The target is an archaeal HTH iclR-type domain-containing protein.

Target sequence: MMKETTIFREALGDSPVIRVLDFLIEGRGLDYSLSDITENSNIGWTTLHRIWDKLVKLNIVIPTREIGRAKLFKLNEENPAVKKLINLYDTLLYLETEEYFTKELKAIVR

Starting nanobody: QLQLVESGGGLVQPGGSLRLSCEASGFSFDYYIMGWYRQAPGKQRELVAYILSGGLTNYADSVKGRFTISRDNAKNTVYLQMNSLRPEDTAIYYCAKLRSSRYIIVPSYWGKGTPVTVSS

Here is the predicted structure of the unmutated complex.
Amino acid sequence: MMKETTIFREALGDSPVIRVLDFLIEGRGLDYSLSDITENSNIGWTTLHRIWDKLVKLNIVIPTREIGRAKLFKLNEENPAVKKLINLYDTLLYLETEEYFTKELKAIVR
Amino acid sequence: QLQLVESGGGLVQPGGSLRLSCEASGFSFDYYIMGWYRQAPGKQRELVAYILSGGLTNYADSVKGRFTISRDNAKNTVYLQMNSLRPEDTAIYYCAKLRSSRYIIVPSYWGKGTPVTVSS
Repeated sequence: MMKETTIFREALGDSPVIRVLDFLIEGRGLDYSLSDITENSNIGWTTLHRIWDKLVKLNIVIPTREIGRAKLFKLNEENPAVKKLINLYDTLLYLETEEYFTKELKAIVR
Repeated sequence: QLQLVESGGGLVQPGGSLRLSCEASGFSFDYYIMGWYRQAPGKQRELVAYILSGGLTNYADSVKGRFTISRDNAKNTVYLQMNSLRPEDTAIYYCAKLRSSRYIIVPSYWGKGTPVTVSS
């Protein structure tokens, strides 16, 4: 059964910053506009702007390119903190699904 | 372009050992869970083992204690050390790139496979 939430939000809380990180980590390797991030994280524009400045200052996210008037950003894959954050994300899933995941993985591999 | 290239398969006697390797390219290897699957003749493909980017591992019950998955992130390579091989381990072994999504870990790309035959 698919839930509206994620293991990441359940473990760390369903706050705006966690919603943004959840989206970016699930979509790791891709870049997004701020509009993409607000839409997919289900948060407001003003709220995103407050969070975004801090994420940039900490080098957790970096700009990649511009398409028209939009600046695109992604997780900074060279930042050791980001690497540890991704490992935490995957570890939470590993711990939650250790027994259940074995059954689901067999079914999906078909 | 994304590629997973397995090697190290072959013919081996029961009780023997093999070490499979999978070289990855075309993606940020450090960011993904890697795994090994196998498919025996006439059977469905099944998970053998997976390893998180940070090194945590999981194994199918049928291989626990005999197989060891490992990875070298500097070389973009994942390994499967197979010890105490049995005839029922005979299969084509596939390297896989996995990803986490919500509550599930899913395969997203498969290698071509490397055959392993265990027989006298």

All structures and outcomes here come from computation, not measurement.

There is reason to expect that Tyr32Arg+Ile104Arg makes binding much weaker than in the starting nanobody, the first parent. In that parent, Tyr32 of CDR1 lies against target Arg28 and hydrogen-bonds to its backbone, while Ile104 of CDR3 rests on target Glu104 and Ile108. The variant cannot be placed reliably on the target, and either arginine could be responsible.

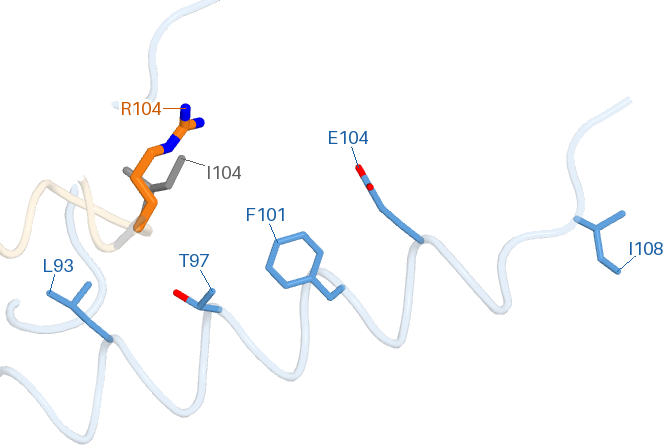
Ile104Arg is shown near target Glu104 and Ile108, with the old side chain gray, the new one orange and target residues blue. Each close-up shows one of several predicted models, with close polar atoms joined by dashes; the text counts only contacts that most of the models share.

With Tyr32Arg alone, the predicted interaction suffers greatly. No dependable binding mode emerges, so this mutation is enough to disrupt the present parent, perhaps because it relies on the aromatic ring lying against target Arg28.

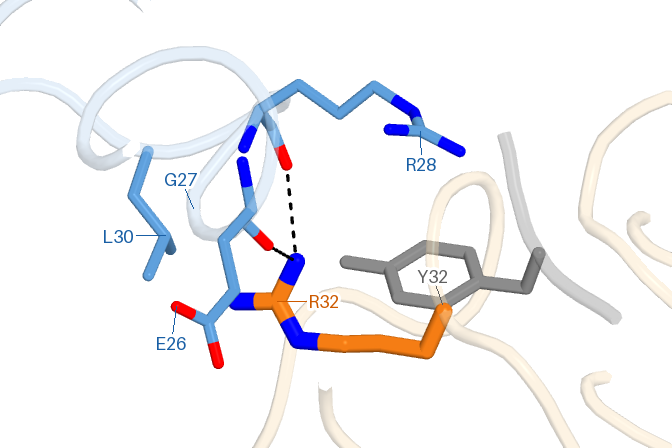
Tyr32Arg is shown beside target Glu26 and Arg28.

Next is Ile33Tyr, which gives a far looser predicted binder. The parent's Ile33 sits against target Asp90. The variant's position is uncertain, but a tyrosine ring may need more room than this spot offers.

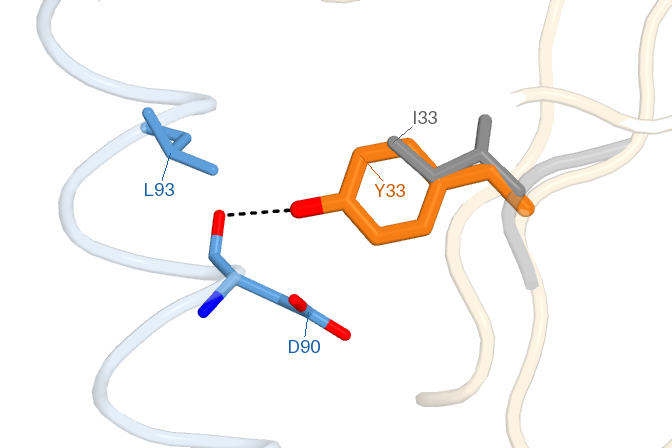
Ile33Tyr appears with target Asp90 and Leu93.

Tyr50Lys+Arg102Asn is expected to weaken binding sharply. In the parent, Tyr50 of CDR2 meets target Tyr94 and Phe101, and Arg102 of CDR3 touches target Thr6. Breaking up the aromatic cluster is a plausible cost, though the model is unreliable and neither mutation is isolated.

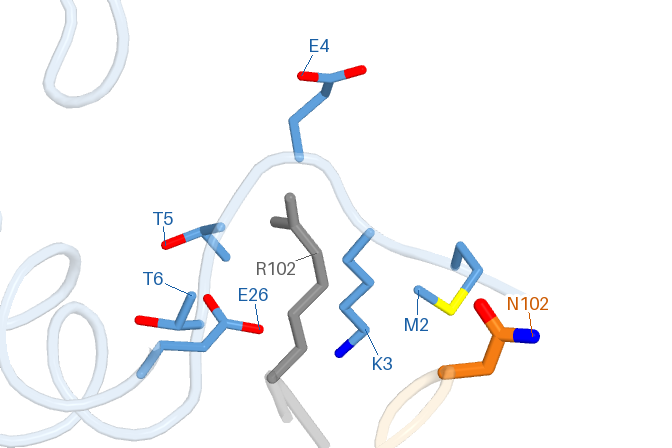
Arg102Asn is overlaid on the parent's pose near target Thr5 and Thr6.

The modelled interaction of the Ser100Arg variant suffers badly. The parent's serine fits against target Tyr89 and Leu93 and hydrogen-bonds to Asp90. Arginine could in principle pair with that aspartate, yet no trustworthy complex forms, suggesting that size matters more than charge here.

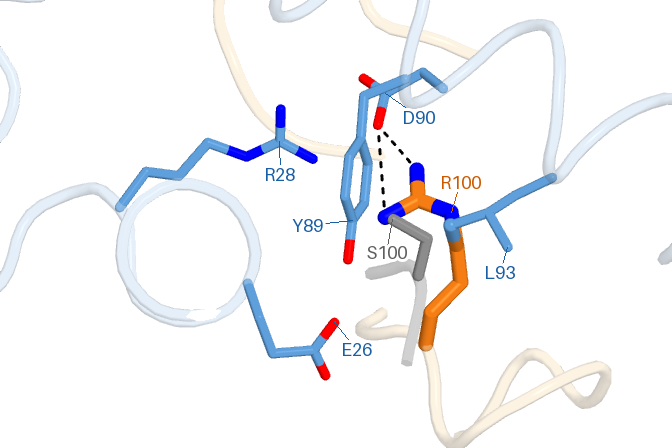
Ser100Arg is shown among target Tyr89, Asp90 and Leu93.

Ile104Trp yields a binder predicted to be about as tight as the parent, which is retained. Isoleucine's contacts with target Glu104 and Ile108 give way to a tryptophan that only grazes target Leu93 and Thr97. The original packing therefore seems dispensable.

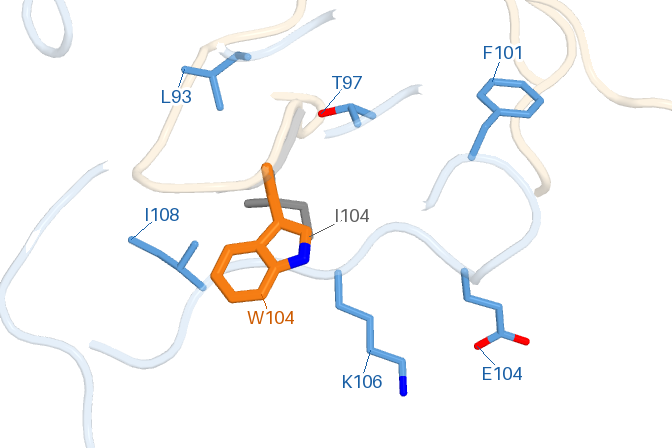
Ile104Trp appears with target Leu93, Thr97, Glu104 and Ile108.

There is reason to expect that Tyr31Thr+Val106Leu makes binding much stronger, and this variant becomes the parent. Binder Tyr31 lies against target Arg28, Glu77 and Ile86 and hydrogen-bonds to the Glu77 backbone. Threonine keeps the position's backbone hydrogen bond to target Arg28, bonds to the Glu77 side chain and nestles against Lys83 and Ile86. Nearby, binder Ser28 trades its hydrogen bond with Glu77 for packing.

In CDR3, Leu106 touches target Ile108 as valine does, while binder Ile104 loses that contact. A compact hydroxyl-bearing side chain may suit position 31, but the gain belongs to the pair.

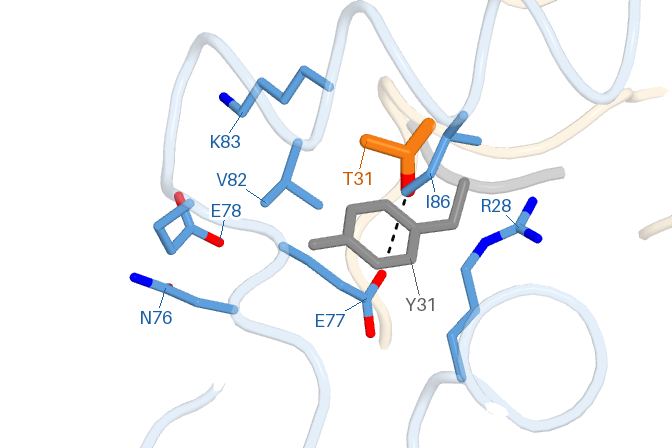
Tyr31Thr is shown among target Arg28, Glu77, Lys83 and Ile86.

When Tyr32Arg is made in this parent, the predicted interaction benefits, and the mutation is carried forward. Arginine preserves tyrosine's packing and hydrogen bond with target Arg28 and adds a salt bridge to target Glu77, which apparently outweighs the repulsion between the arginines. The hydrogen bond to target Asn87 also passes from binder Ser53 to the Gly54 backbone. The same mutation is damaging in the starting nanobody, so context matters: perhaps the smaller Thr31 lets arginine reach the glutamate.

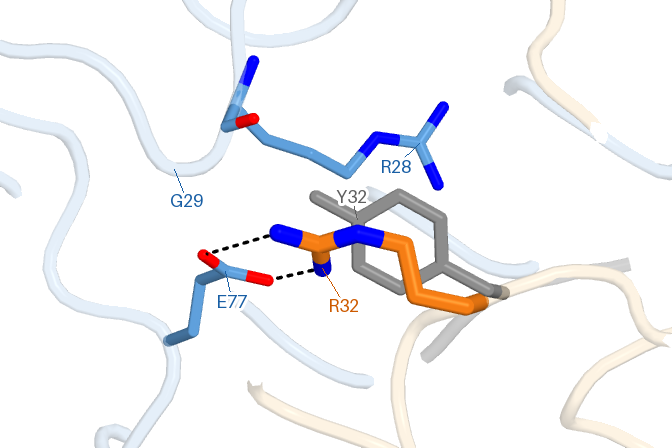
Tyr32Arg appears with target Arg28, Gly29 and Glu77.

Ser100Phe produces a far looser predicted binder, with no well-defined placement. Like arginine, phenylalanine is bulky and lacks the hydroxyl that bonds to target Asp90, so crowding and the lost bond are both likely costs.

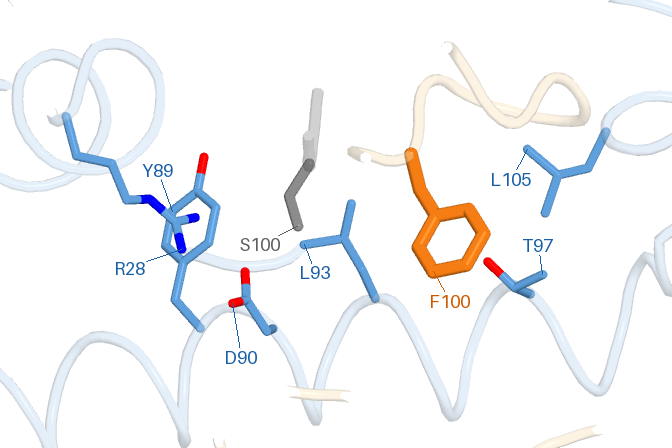
Ser100Phe is overlaid on the parent's pose near target Tyr89, Asp90 and Leu93.

Gly54Tyr+Asn58Pro is expected to make binding weaker. The parent's Gly54 and Asn58 hydrogen-bond to target Asn87 and Glu98, whereas their replacements simply lean on Asn87 and Tyr94. Binder Leu52 and Thr57 lose their hold on target Tyr94, possibly because proline distorts CDR2. New hydrogen bonds from binder Ser53 and Tyr103 do not appear to compensate.

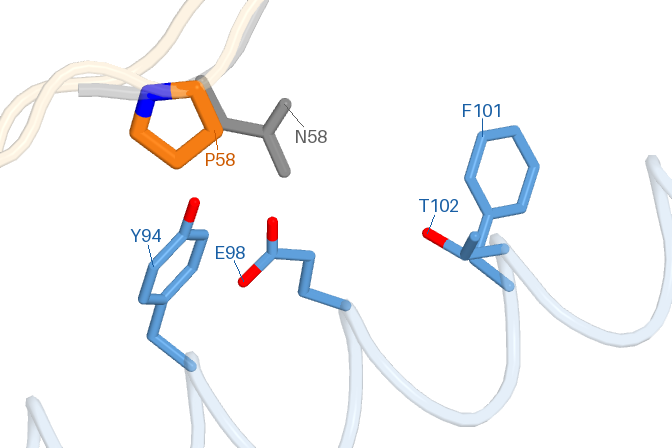
Asn58Pro is shown beside target Tyr94 and Glu98.

The computed interaction of the Asp30Ser+Tyr103Phe variant suffers. Serine gives up aspartate's salt bridge to target Lys83. Phenylalanine keeps most of tyrosine's packing but loses contact with target Glu96 and cannot hydrogen-bond to Glu10. Contacts with target Leu105 and Ile108 also lapse, so the cost may be shared.

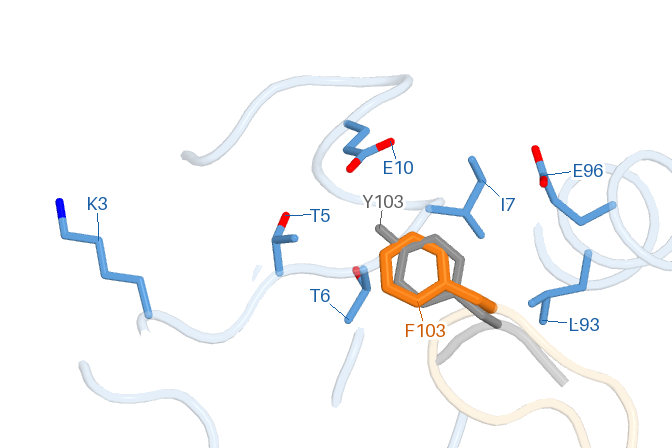
Tyr103Phe appears with target Thr6, Ile7, Glu10 and Glu96.

Next comes Ser100Gly+Ser101Gly, a looser predicted binder than the parent. The serines hydrogen-bond to target Asp90 and Glu26 respectively, while the glycines scarcely reach the surface and may make CDR3 more flexible. Small size alone does not seem sufficient for this pair.

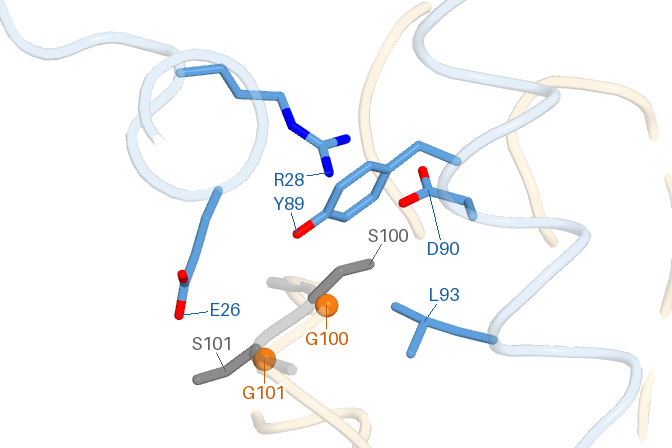
Ser100Gly+Ser101Gly is shown near target Glu26, Asp90 and Leu93.

There is reason to expect that Ser28Gly makes binding much weaker. Binder Ser28 merely rests against target Glu77, yet the variant has no reliable binding mode. That contact hardly explains so large an effect; added flexibility in CDR1 is one possibility.

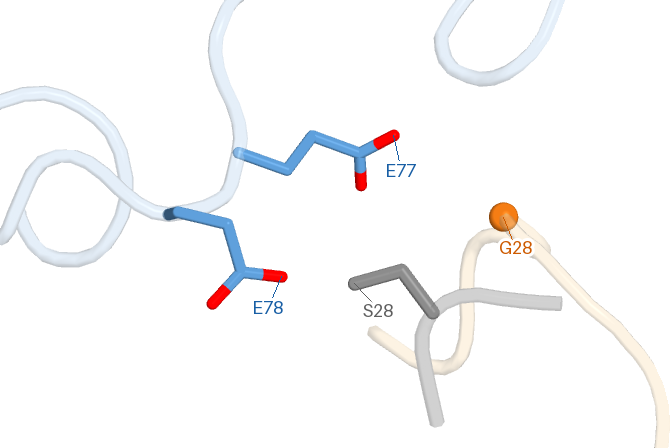
Ser28Gly is overlaid on the parent's pose beside target Glu77 and Glu78.

With Ser53Met+Ile104Leu, the modelled interaction suffers severely. The parent's Ser53 only brushes target Asn87, as its Ile104 does target Leu93 and Thr97. The variant cannot be positioned with confidence, and these faint contacts leave the result unexplained.

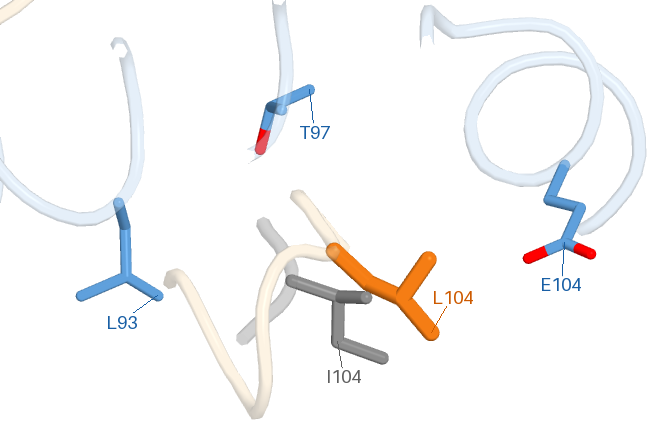
Ile104Leu is overlaid on the parent's pose near target Leu93, Thr97 and Glu104.

Tyr103Gly gives a looser predicted binder. Tyrosine spans target Thr5, Thr6, Ile7, Glu10 and Glu96 and hydrogen-bonds to Glu10, whereas glycine just skims target Leu93. The nanobody shifts, gaining a backbone hydrogen bond from its Arg102 to target Glu26 but losing those from its Arg32 and Asn58. The ring thus seems to help orient the whole binder.

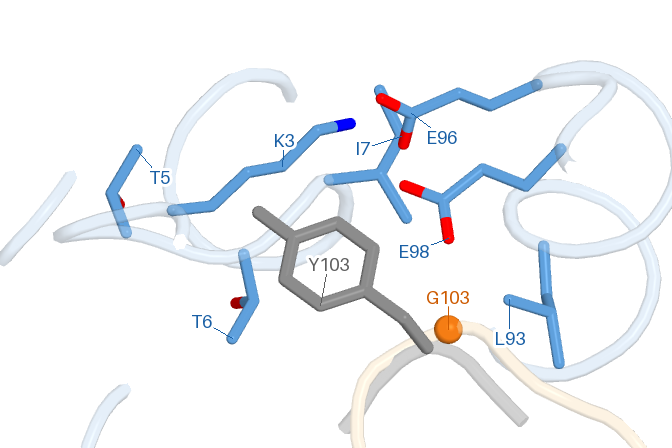
Tyr103Gly appears with target Thr5, Thr6, Ile7 and Glu96.

Thr31Tyr+Gly54Asp is expected to weaken binding greatly. Tyrosine retains the backbone hydrogen bond to target Arg28 but loses threonine's contacts with Glu77 and Ile86. Aspartate drops glycine's bond to target Asn87, and the salt bridge from binder Asp30 to target Lys83 disappears. This fits a preference for threonine beside binder Arg32, although either mutation may contribute.

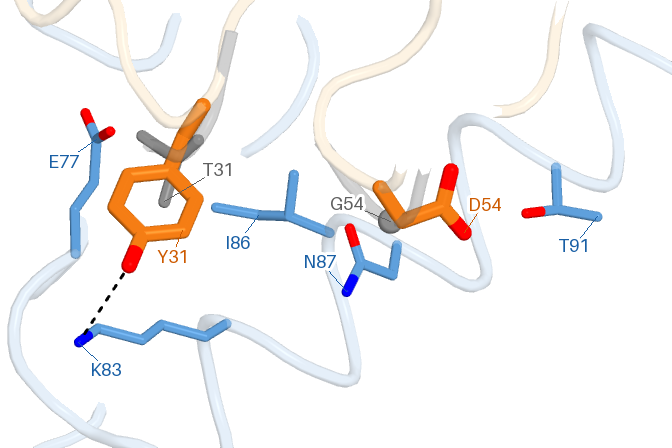
Thr31Tyr+Gly54Asp is shown with target Glu77, Lys83, Ile86 and Asn87.

The predicted interaction of the Ile105Ser+Leu106Ile variant suffers heavily. The parent's Ile105 covers target Leu93 and Tyr94, and its Leu106 meets target Ile108. No convincing complex emerges. A small polar serine probably serves the hydrophobic patch poorly, though altered branching at position 106 could also matter.

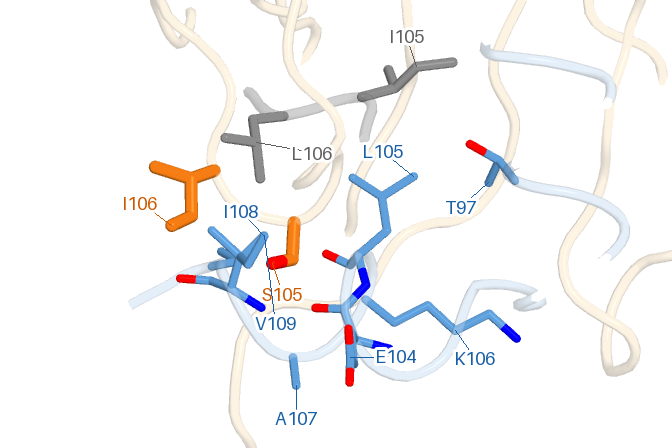
Ile105Ser+Leu106Ile is overlaid on the parent's pose near target Thr97, Leu105 and Ile108.

Ser53Leu+Tyr103Ile results in a far looser predicted binder of uncertain orientation. Isoleucine lacks the ring and hydroxyl that engage target Glu10, while leucine adds bulk where serine lightly touches target Asn87. Their effects cannot be separated.

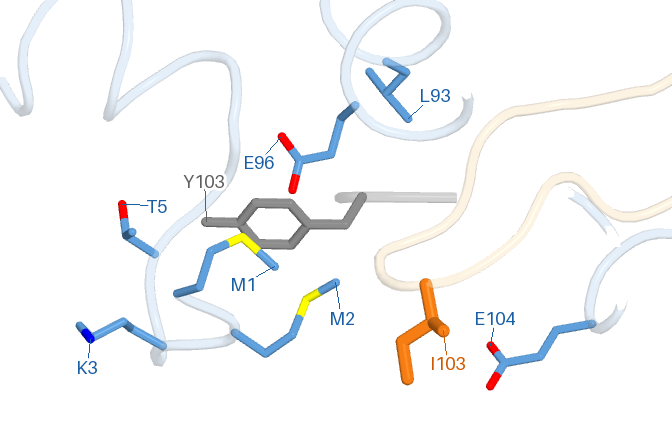
Tyr103Ile is overlaid on the parent's pose near target Lys3, Thr5 and Glu96.

There is reason to expect that Ser101Ile+Arg102Lys makes binding much weaker. The parent's Ser101 hydrogen-bonds to target Glu26, and its Arg102 bonds to the backbone of target Thr5 while lying on Thr6. The variant's placement is unreliable, but isoleucine has no hydroxyl, and lysine keeps arginine's charge without its hydrogen-bonding geometry.

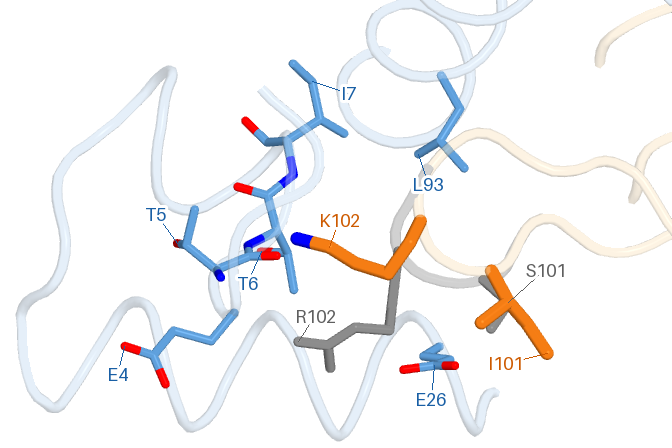
Ser101Ile+Arg102Lys is overlaid on the parent's pose near target Thr5, Thr6 and Glu26.

The best design overall carries Tyr31Thr+Tyr32Arg+Val106Leu. Its interface is confidently modelled, and its predicted binding is far stronger than that of the starting nanobody.

Final sequence: QLQLVESGGGLVQPGGSLRLSCEASGFSFDTRIMGWYRQAPGKQRELVAYILSGGLTNYADSVKGRFTISRDNAKNTVYLQMNSLRPEDTAIYYCAKLRSSRYIILPSYWGKGTPVTVSS

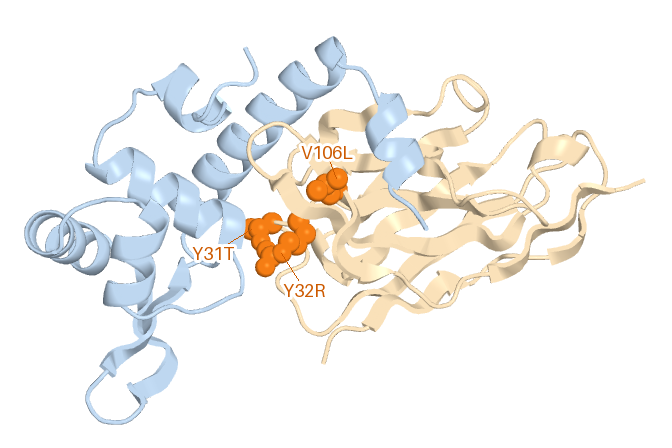
The final complex shows the target in pale blue and the binder in pale orange, with the mutated side chains as orange spheres.

Against this target, the predictions favor a CDR1 that complements target Arg28, Glu77 and Lys83: serine at binder position 28, an acid at 30, a compact threonine at 31 and arginine at 32. That arginine helps only with Tyr31Thr+Val106Leu already in place. In CDR2, they favor keeping Tyr50, Leu52 and Leu56 around target Tyr94, with binder Gly54 and Asn58 supplying hydrogen bonds.

In CDR3, the preferred residues are serines at 100 and 101 for target Asp90 and Glu26, arginine at 102, tyrosine at 103 for the patch around target Glu10, and hydrophobic side chains at 105 and 106. Binder position 104 accepts tryptophan without gain. The predictions argue against extra bulk at binder positions 33 and 100, and possibly 53, against glycine in place of contacting side chains, and against removing the hydroxyls that meet the target's acidic residues.